Editing a nanobody against a PaaI family thioesterase

An arginine stood out on this target, a PaaI family thioesterase from Actinomycetes. It sat in a loop near the C-terminus, where the starting nanobody surrounded it with acidic and aromatic side chains. The structures and binding effects described here were all computed, and none was measured.

Target sequence: MSEVPVTTGDYAMQMPVSDRVSNNRGGLQGGLLTTLVDICAGCAALVDLPAGQTAATADLNLHFLSAVTVGPARAEATVVRRGKRQIVTQVEVHDVGRDVLAAIATATFTVLELREGQPDRRSINA

Starting nanobody: QVQLQESGGGLVQAGGSLRLSCAASGSISLIRYMDWDRQAPGKQRELVATISYRGTAKYADSVKGRFTISRDNAKNTVYLQMNSLKPEDTAVYYCNANAVPPGEPLRDYWGQGTQVTVSS

Folding the sequences together gives this model.
């Protein structure tokens, strides 16, 4: 999996389809699409978080619309709400080689503070 | 595993310039921000400059106008252009990346440091 430029969202990444990751029907395995979505949405949630904070996945809802058979599978995540304790994201996955929407998802994240003993960054004035 | 490799330190005359580089290697999903810190002998470590994922730079007052931080996200590399160097800039300079490896929590990663010595 590798980061790629966004179009309209906050973070994008893609992964290839290969025989080693395909199901018996020649499509990218649904569990790997779920992993791509979770990582992509998580990175989108983290991009603009202040130093000293992180985020953990609270829930993920994914709808498979079409198999990814040509690829790459390209996920793009958009942060739709950034609250103090919760971040809500939407994700679209496309089969780039077929130019079709392959999946849609929502993912929510709990905002967490970094614990004592973890490095923290001193703030510099903007 | 994320590793940071610093380069570009050395000895320079006052008024001179140096360019530090720091490359992050390993499997990385996101680098949120990258920083340069410095520590002179007998002094506390201080944040010199930071650059966000989106490219917003911030500087310590002591280096504003003289130092420029920049970032190449495609190479996971941060640079510090240091101009008009003063003896007070003599320190070990450390690179930091606030990053997420796949399947691992967000953490700060540090380089080994590179010595910058500014002679009068």
């Amino acid at each position: 999996m590798s980061e790629v430029p966004v179009t309209t969202g906050d973070y994008a990444m893609q992964m290839p389809v290969s025989d080693r990751v395909s199901n018996n029907r020649g499509g990218l395995q649904g569990g790997l699409l779920t992993t791509l979505v979770d990582i992509c949405a998580g990175c989108a949630a983290l991009v603009d978080l202040p130093a000293g904070q992180t985020a953990a996945t609270a829930d993920l809802n994914l709808h498979f619309l079409s198999a990814v058979t040509v690829g790459p599978a390209r996920a793009e995540a958009t942060v739709v709400r950034r609250g103090k304790r919760q971040i809500v994201t939407q994700v679209e996955v496309h089969d780039v080689g077929r130019d079709v929407l392959a999946a849609i998802a929502t993912a929510t994240f709990t905002v967490l503070e970094l614990r004592e003993g973890q490095p923290d960054r001193r703030s510099i004035n903007a | 595993q994320v590793q940071l490799q610093e380069s570009g330190g050395g000895l320079v005359q006052a008024g001179g310039s140096l360019r530090l580089s720091c490359a992050a290697s390993g499997s990385i999903s996101l680098i949120r921000y990258m920083d340069w810190d410095r520590q002179a002998p007998g002094k506390q470590r201080e944040l010199v400059a930071t650059i966000s994922y989106r490219g917003t730079a911030k500087y310590a007052d002591s280096v504003k106008g003289r130092f420029t931080i920049s970032r190449d996200n495609a190479k996971n590399t941060v640079y510090l252009q240091m101009n008009s160097l003063k003896p007070e800039d003599t320190a070990v300079y450390y690179c930091n990346a606030n990053a997420v490896p796949p399947g691992e929590p967000l953490r700060d990663y540090w380089g080994q440091g590179t010595q910058v010595t500014v002679s009068s």

Residues are numbered sequentially along each chain, with no antibody numbering scheme. That arginine was the target's Arg121, which formed salt bridges with the binder's Asp35 and Asp37. Elsewhere, the binder's CDR1 lay against a helical stretch containing the target's Cys43, Leu46 and Val47, while CDR2 reached its Glu3, Asp10 and Asp48. Each mutant carried one edit to the binder and was compared with the parent, meaning the best design up to that point.

The first mutant, R32W in CDR1, was predicted to bind far more weakly. The binder's Arg32 had rested on the target's Leu46 and hydrogen-bonded to the backbone of Leu49, Pro50 and Gln53. Tryptophan gave no reliable pose, so its contacts are unknown. A rigid ring is probably a poor substitute for a flexible side chain that can donate hydrogen bonds in several directions.

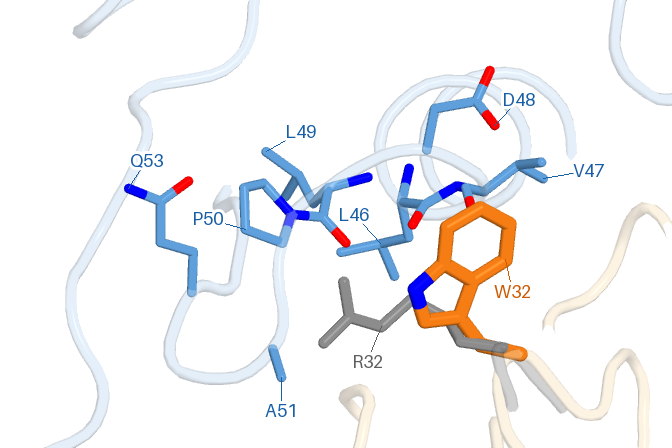
R32W laid onto the parent's pose near the target's Leu46, Leu49, Pro50 and Gln53, with the old side chain gray, the new one orange and target residues blue. These views use one predicted model apiece and draw its polar contacts as dashes; a bond that most other predictions lack is treated as absent in the text.

With Y53N in CDR2, predicted binding was also much weaker. The binder's Tyr53 had made a hydrogen bond to the target's Glu3 and lain against Tyr11 and Val47. This mutant could not be placed with confidence either. Asparagine can form hydrogen bonds, but it may lack the reach and broad surface to serve both the acid and its nonpolar neighbors.

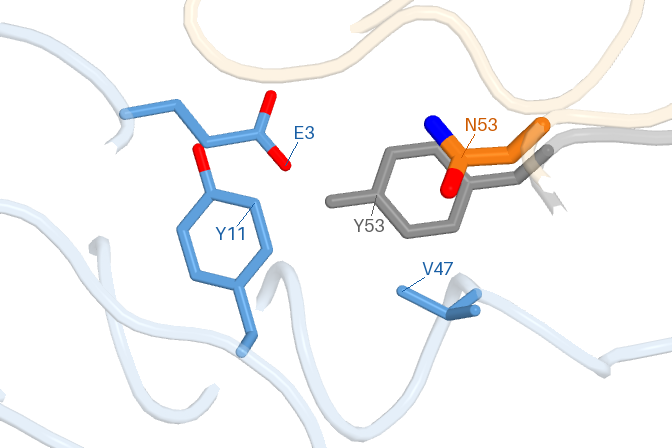
Y53N with the target's Glu3, Tyr11 and Val47.

S29Y, in CDR1, was predicted to bind far more tightly. Serine had offered only a backbone hydrogen bond to the target's Tyr11. Tyrosine kept that bond and added packing against Met13 and Ile39, while the binder's Thr50 picked up a contact with the target's Arg122. The ring likely covered a hydrophobic patch that serine was too small to reach. This mutant became the parent.

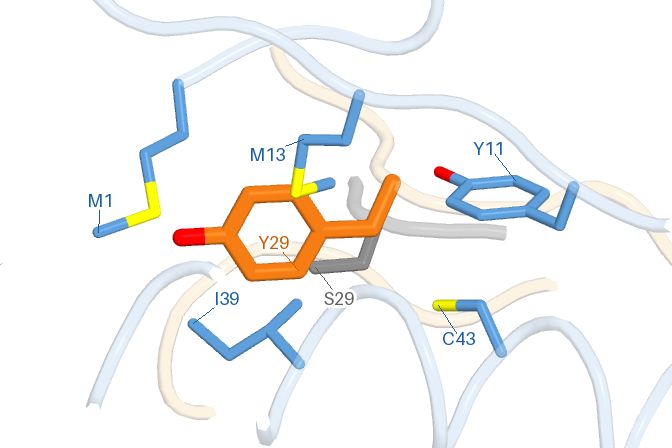
S29Y among the target's Tyr11, Met13 and Ile39.

Y29D, at the same position, was predicted to bind more weakly. Aspartate retained the backbone bond and still touched the target's Met13 and Ile39, but a charged group presumably suited those greasy side chains less than a ring did. The binder also lost the bond from Arg32 to the target's Pro50 and the Thr50 contact. Tyr29 stayed.

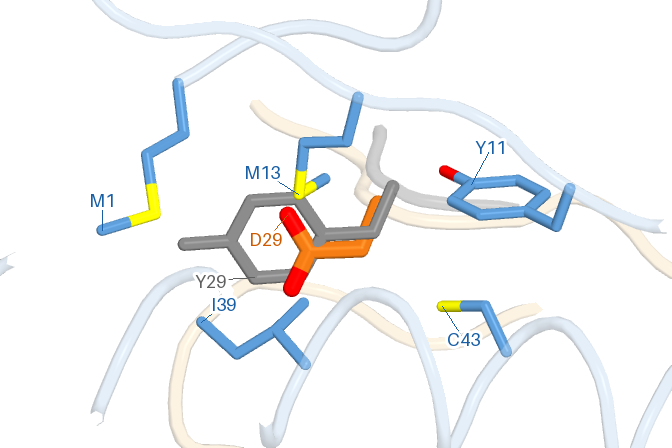
Y29D beside the target's Tyr11, Met13 and Ile39.

Reversing a CDR1 charge with D35R left predicted binding about the same. In this parent, the binder's Asp35 formed a salt bridge with the target's Arg122. The new arginine found no stable partner, the pose shifted, and the bridge between the binder's Asp37 and the target's Arg121 disappeared too. The contacts do not explain why these losses cost so little.

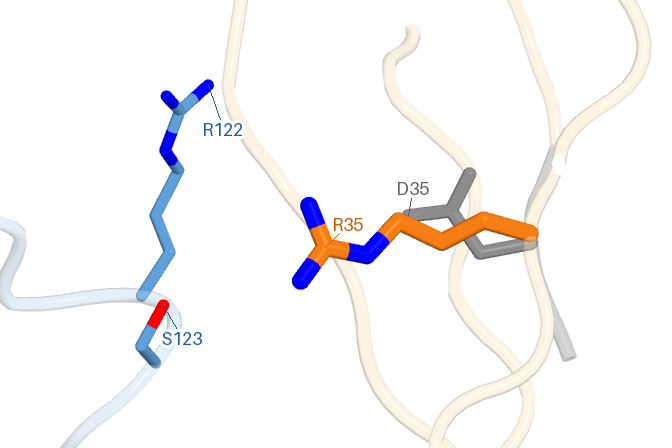
D35R near the target's Arg122 and Ser123.

T50Q in CDR2 made no real difference to predicted binding. Threonine had leaned on the target's Arg122, whereas glutamine only grazed Arg122 and Ile124. That suggests the threonine contact contributed little.

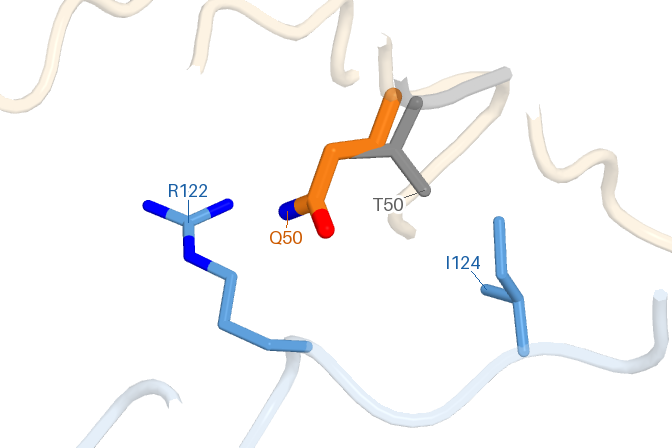
T50Q with the target's Arg122 and Ile124.

The D35E mutant was predicted to bind about as tightly as the parent. Glutamate preserved the salt bridge to the target's Arg122, so an acid of either length could reach it. The binder's Thr50 and Lys58 lost their contacts with the target's Arg122 and Ile124, at no evident net cost.

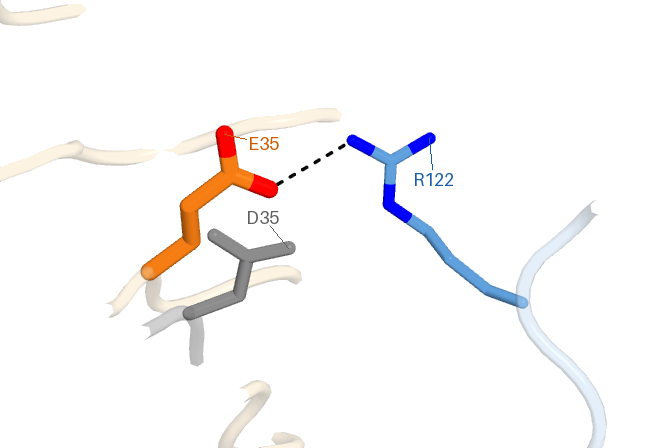
D35E and the target's Arg122.

In CDR3, D108Q left the binding prediction essentially unchanged. Neither aspartate nor glutamine made lasting contact with the target, so in this parent, removing the charge broke no interaction.

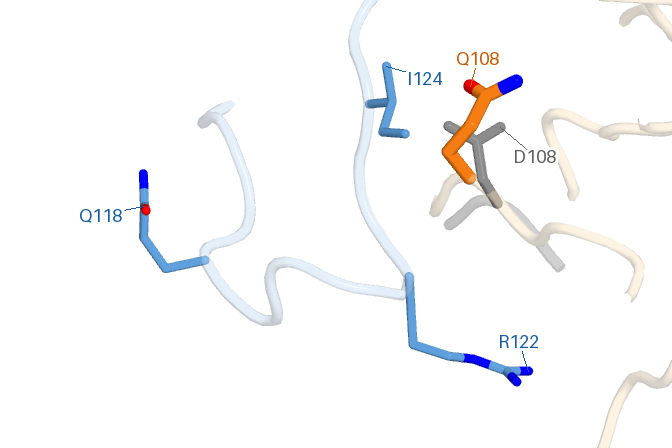
D108Q with the target's Gln118, Arg122 and Ile124.

Predicted binding also held level with Y33V in CDR1. Tyrosine had touched the target's Ala51 and Arg122, and valine kept only the latter. The binder's Arg32 lost its bonds to the backbone of Pro50 and Gln53 but gained packing on the target's Val47, and the binder's Leu47 met Arg122. The gains may have offset the losses.

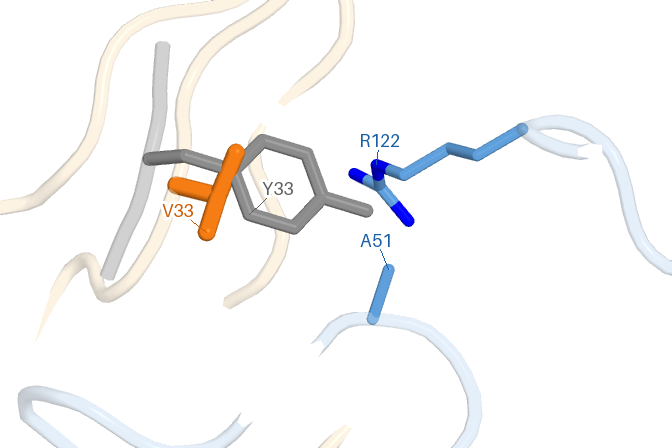
Y33V with the target's Ala51 and Arg122.

R54F, in CDR2, was predicted to bind much more weakly. The binder's Arg54 had formed salt bridges with the target's Asp10 and Asp48. Phenylalanine still lay against Val47 and Asp48 but could pair with neither charge, and new packing elsewhere did not make up the difference. This acidic corner appeared to need a positive partner.

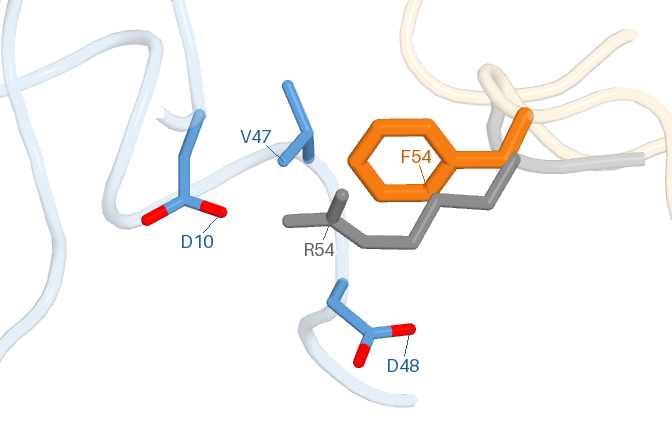
R54F near the target's Asp10, Val47 and Asp48.

D108L was predicted to bind much as the parent did. Where aspartate had no steady partner, leucine reached the target's Pro119. Meanwhile the binder's Tyr33 and Thr50 lost touch with the target's Arg122, and its Lys58 with Ile124. The new nonpolar contact brought no net benefit, and the parent still carried S29Y alone.

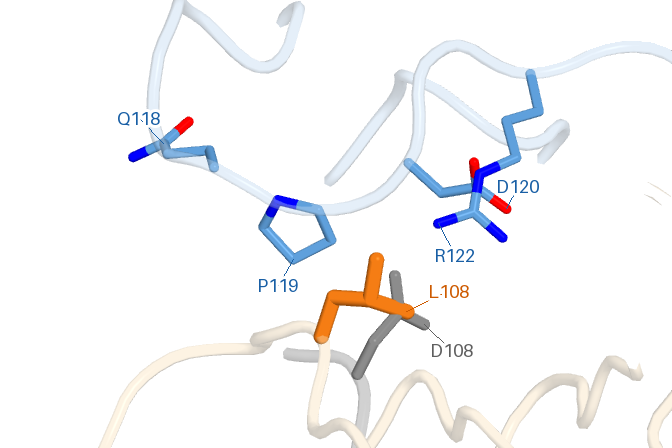
D108L beside the target's Gln118, Pro119 and Arg122.

The Y29F mutant was predicted to bind more tightly. Phenylalanine kept the backbone bond to the target's Tyr11 and the packing on Met13 and Ile39, although the binder's Thr50 came away from Arg122. The contacts alone do not account for the gain, but a ring without a hydroxyl may be easier to bury on a hydrophobic patch. Phe29 was carried forward.

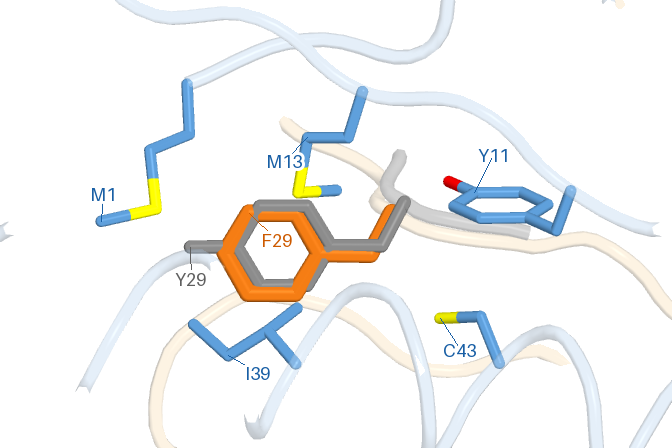
Y29F among the target's Tyr11, Met13 and Ile39.

For D108I, the prediction was far weaker binding. In the Phe29 parent, the binder's Asp108 had a salt bridge to the target's Arg122, and isoleucine traded it for a glancing touch on Gln118. The binder's Leu30, Arg32 and Tyr33 each lost a contact as well. Glutamine and leucine had been tolerated here when the aspartate was unpaired, so the new bridge may explain the difference, though isoleucine's branched shape could also have mattered.

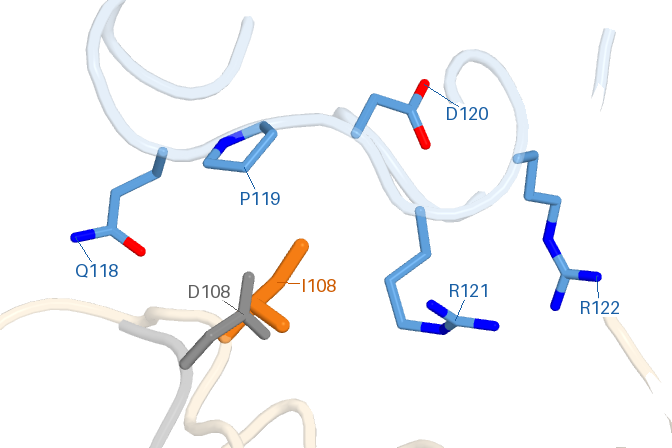
D108I with the target's Gln118, Arg121 and Arg122.

N98E, also in CDR3, was predicted to bind more tightly. Asparagine had only brushed the target's Arg122, while glutamate lay against it and formed a salt bridge. Extra length and a negative charge plausibly made the difference. Nearby, the binder's Tyr33 moved its hydrogen bond from the backbone of the target's Leu49 to that of Ala51, and Arg32 gave up its own bond there. Glu98 joined Phe29 in the parent.

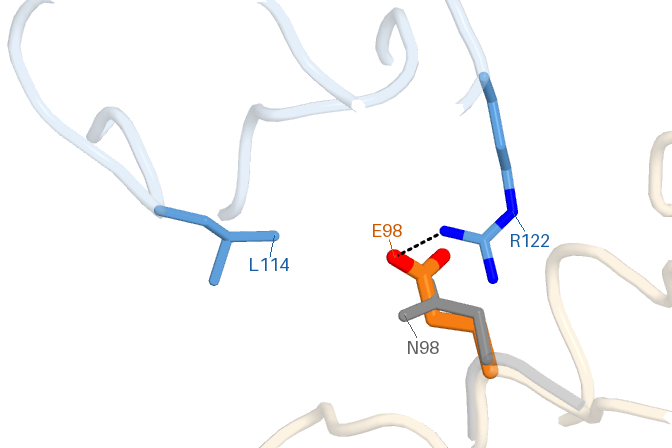
N98E with the target's Leu114 and Arg122.

Y53D was predicted to bind far more weakly. The binder's Tyr53 had still been bonded to the target's Glu3 and resting on Val47, and the mutant yielded no trustworthy pose. Like asparagine, aspartate was probably too short to do both jobs, and its charge may also have been repelled by Glu3.

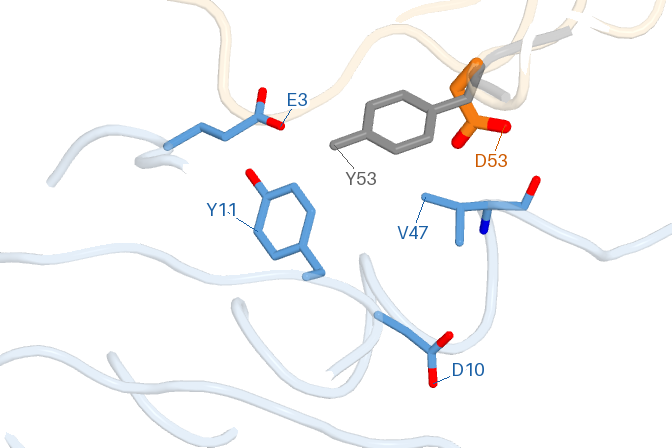
Y53D laid onto the parent's pose near the target's Glu3, Asp10, Tyr11 and Val47.

With R32F, predicted binding was much weaker as well. In this parent, the binder's Arg32 lay on the target's Leu46 and bonded to the backbone of Leu46 and Gln53. The mutant's pose was too uncertain to interpret. Phenylalanine has no side-chain hydrogen bond donor, and together with the tryptophan result this suggested that aromatic bulk could not replace arginine's flexible, polar reach.

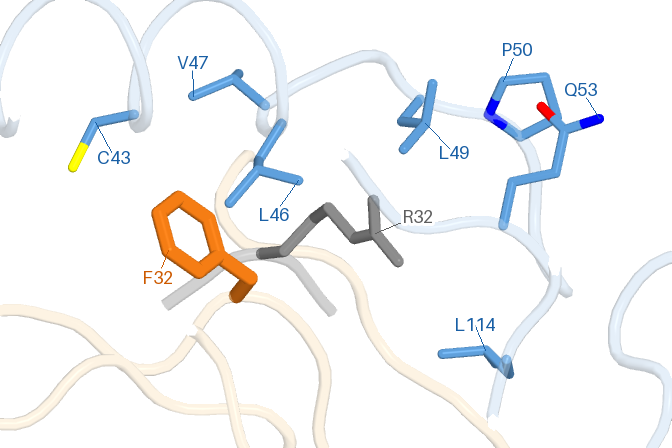
R32F with the target's Leu46, Val47, Pro50 and Gln53.

The best design overall was S29F/N98E. It had a confidently modelled interface and was predicted to bind far more tightly than the starting nanobody.

Final nanobody: QVQLQESGGGLVQAGGSLRLSCAASGSIFLIRYMDWDRQAPGKQRELVATISYRGTAKYADSVKGRFTISRDNAKNTVYLQMNSLKPEDTAVYYCNAEAVPPGEPLRDYWGQGTQVTVSS

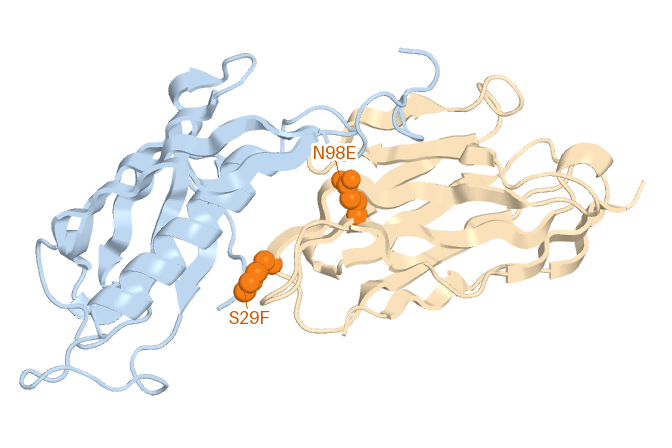
The final complex, with the target pale blue, the binder pale orange and the side chains changed by S29F/N98E as orange spheres.

Against this target, the predictions favor an aromatic ring at binder position 29, preferably phenylalanine, to cover the target's Met1, Met13 and Ile39 while the backbone bonds to Tyr11. They favor keeping the binder's Arg32 for the backbone around Leu46 and Gln53, its Tyr53 to span Glu3 and Val47, and its Arg54 to pair with Asp10 and Asp48. The binder's Leu30 also lay on the helical surface, though it was never varied.

At the target's Arg121 and Arg122, the predictions favor acidic partners, particularly Glu98 and, once it is paired, Asp108. The binder's Asp35 and Asp37 also formed salt bridges there, but position 35 tolerated even a charge reversal, and the edits at 33 and 50 changed little. The choices predicted to weaken binding, and so to avoid, are aromatic rings at 32 or 54, short polar side chains at 53, an acid at 29, and isoleucine in place of a paired Asp108.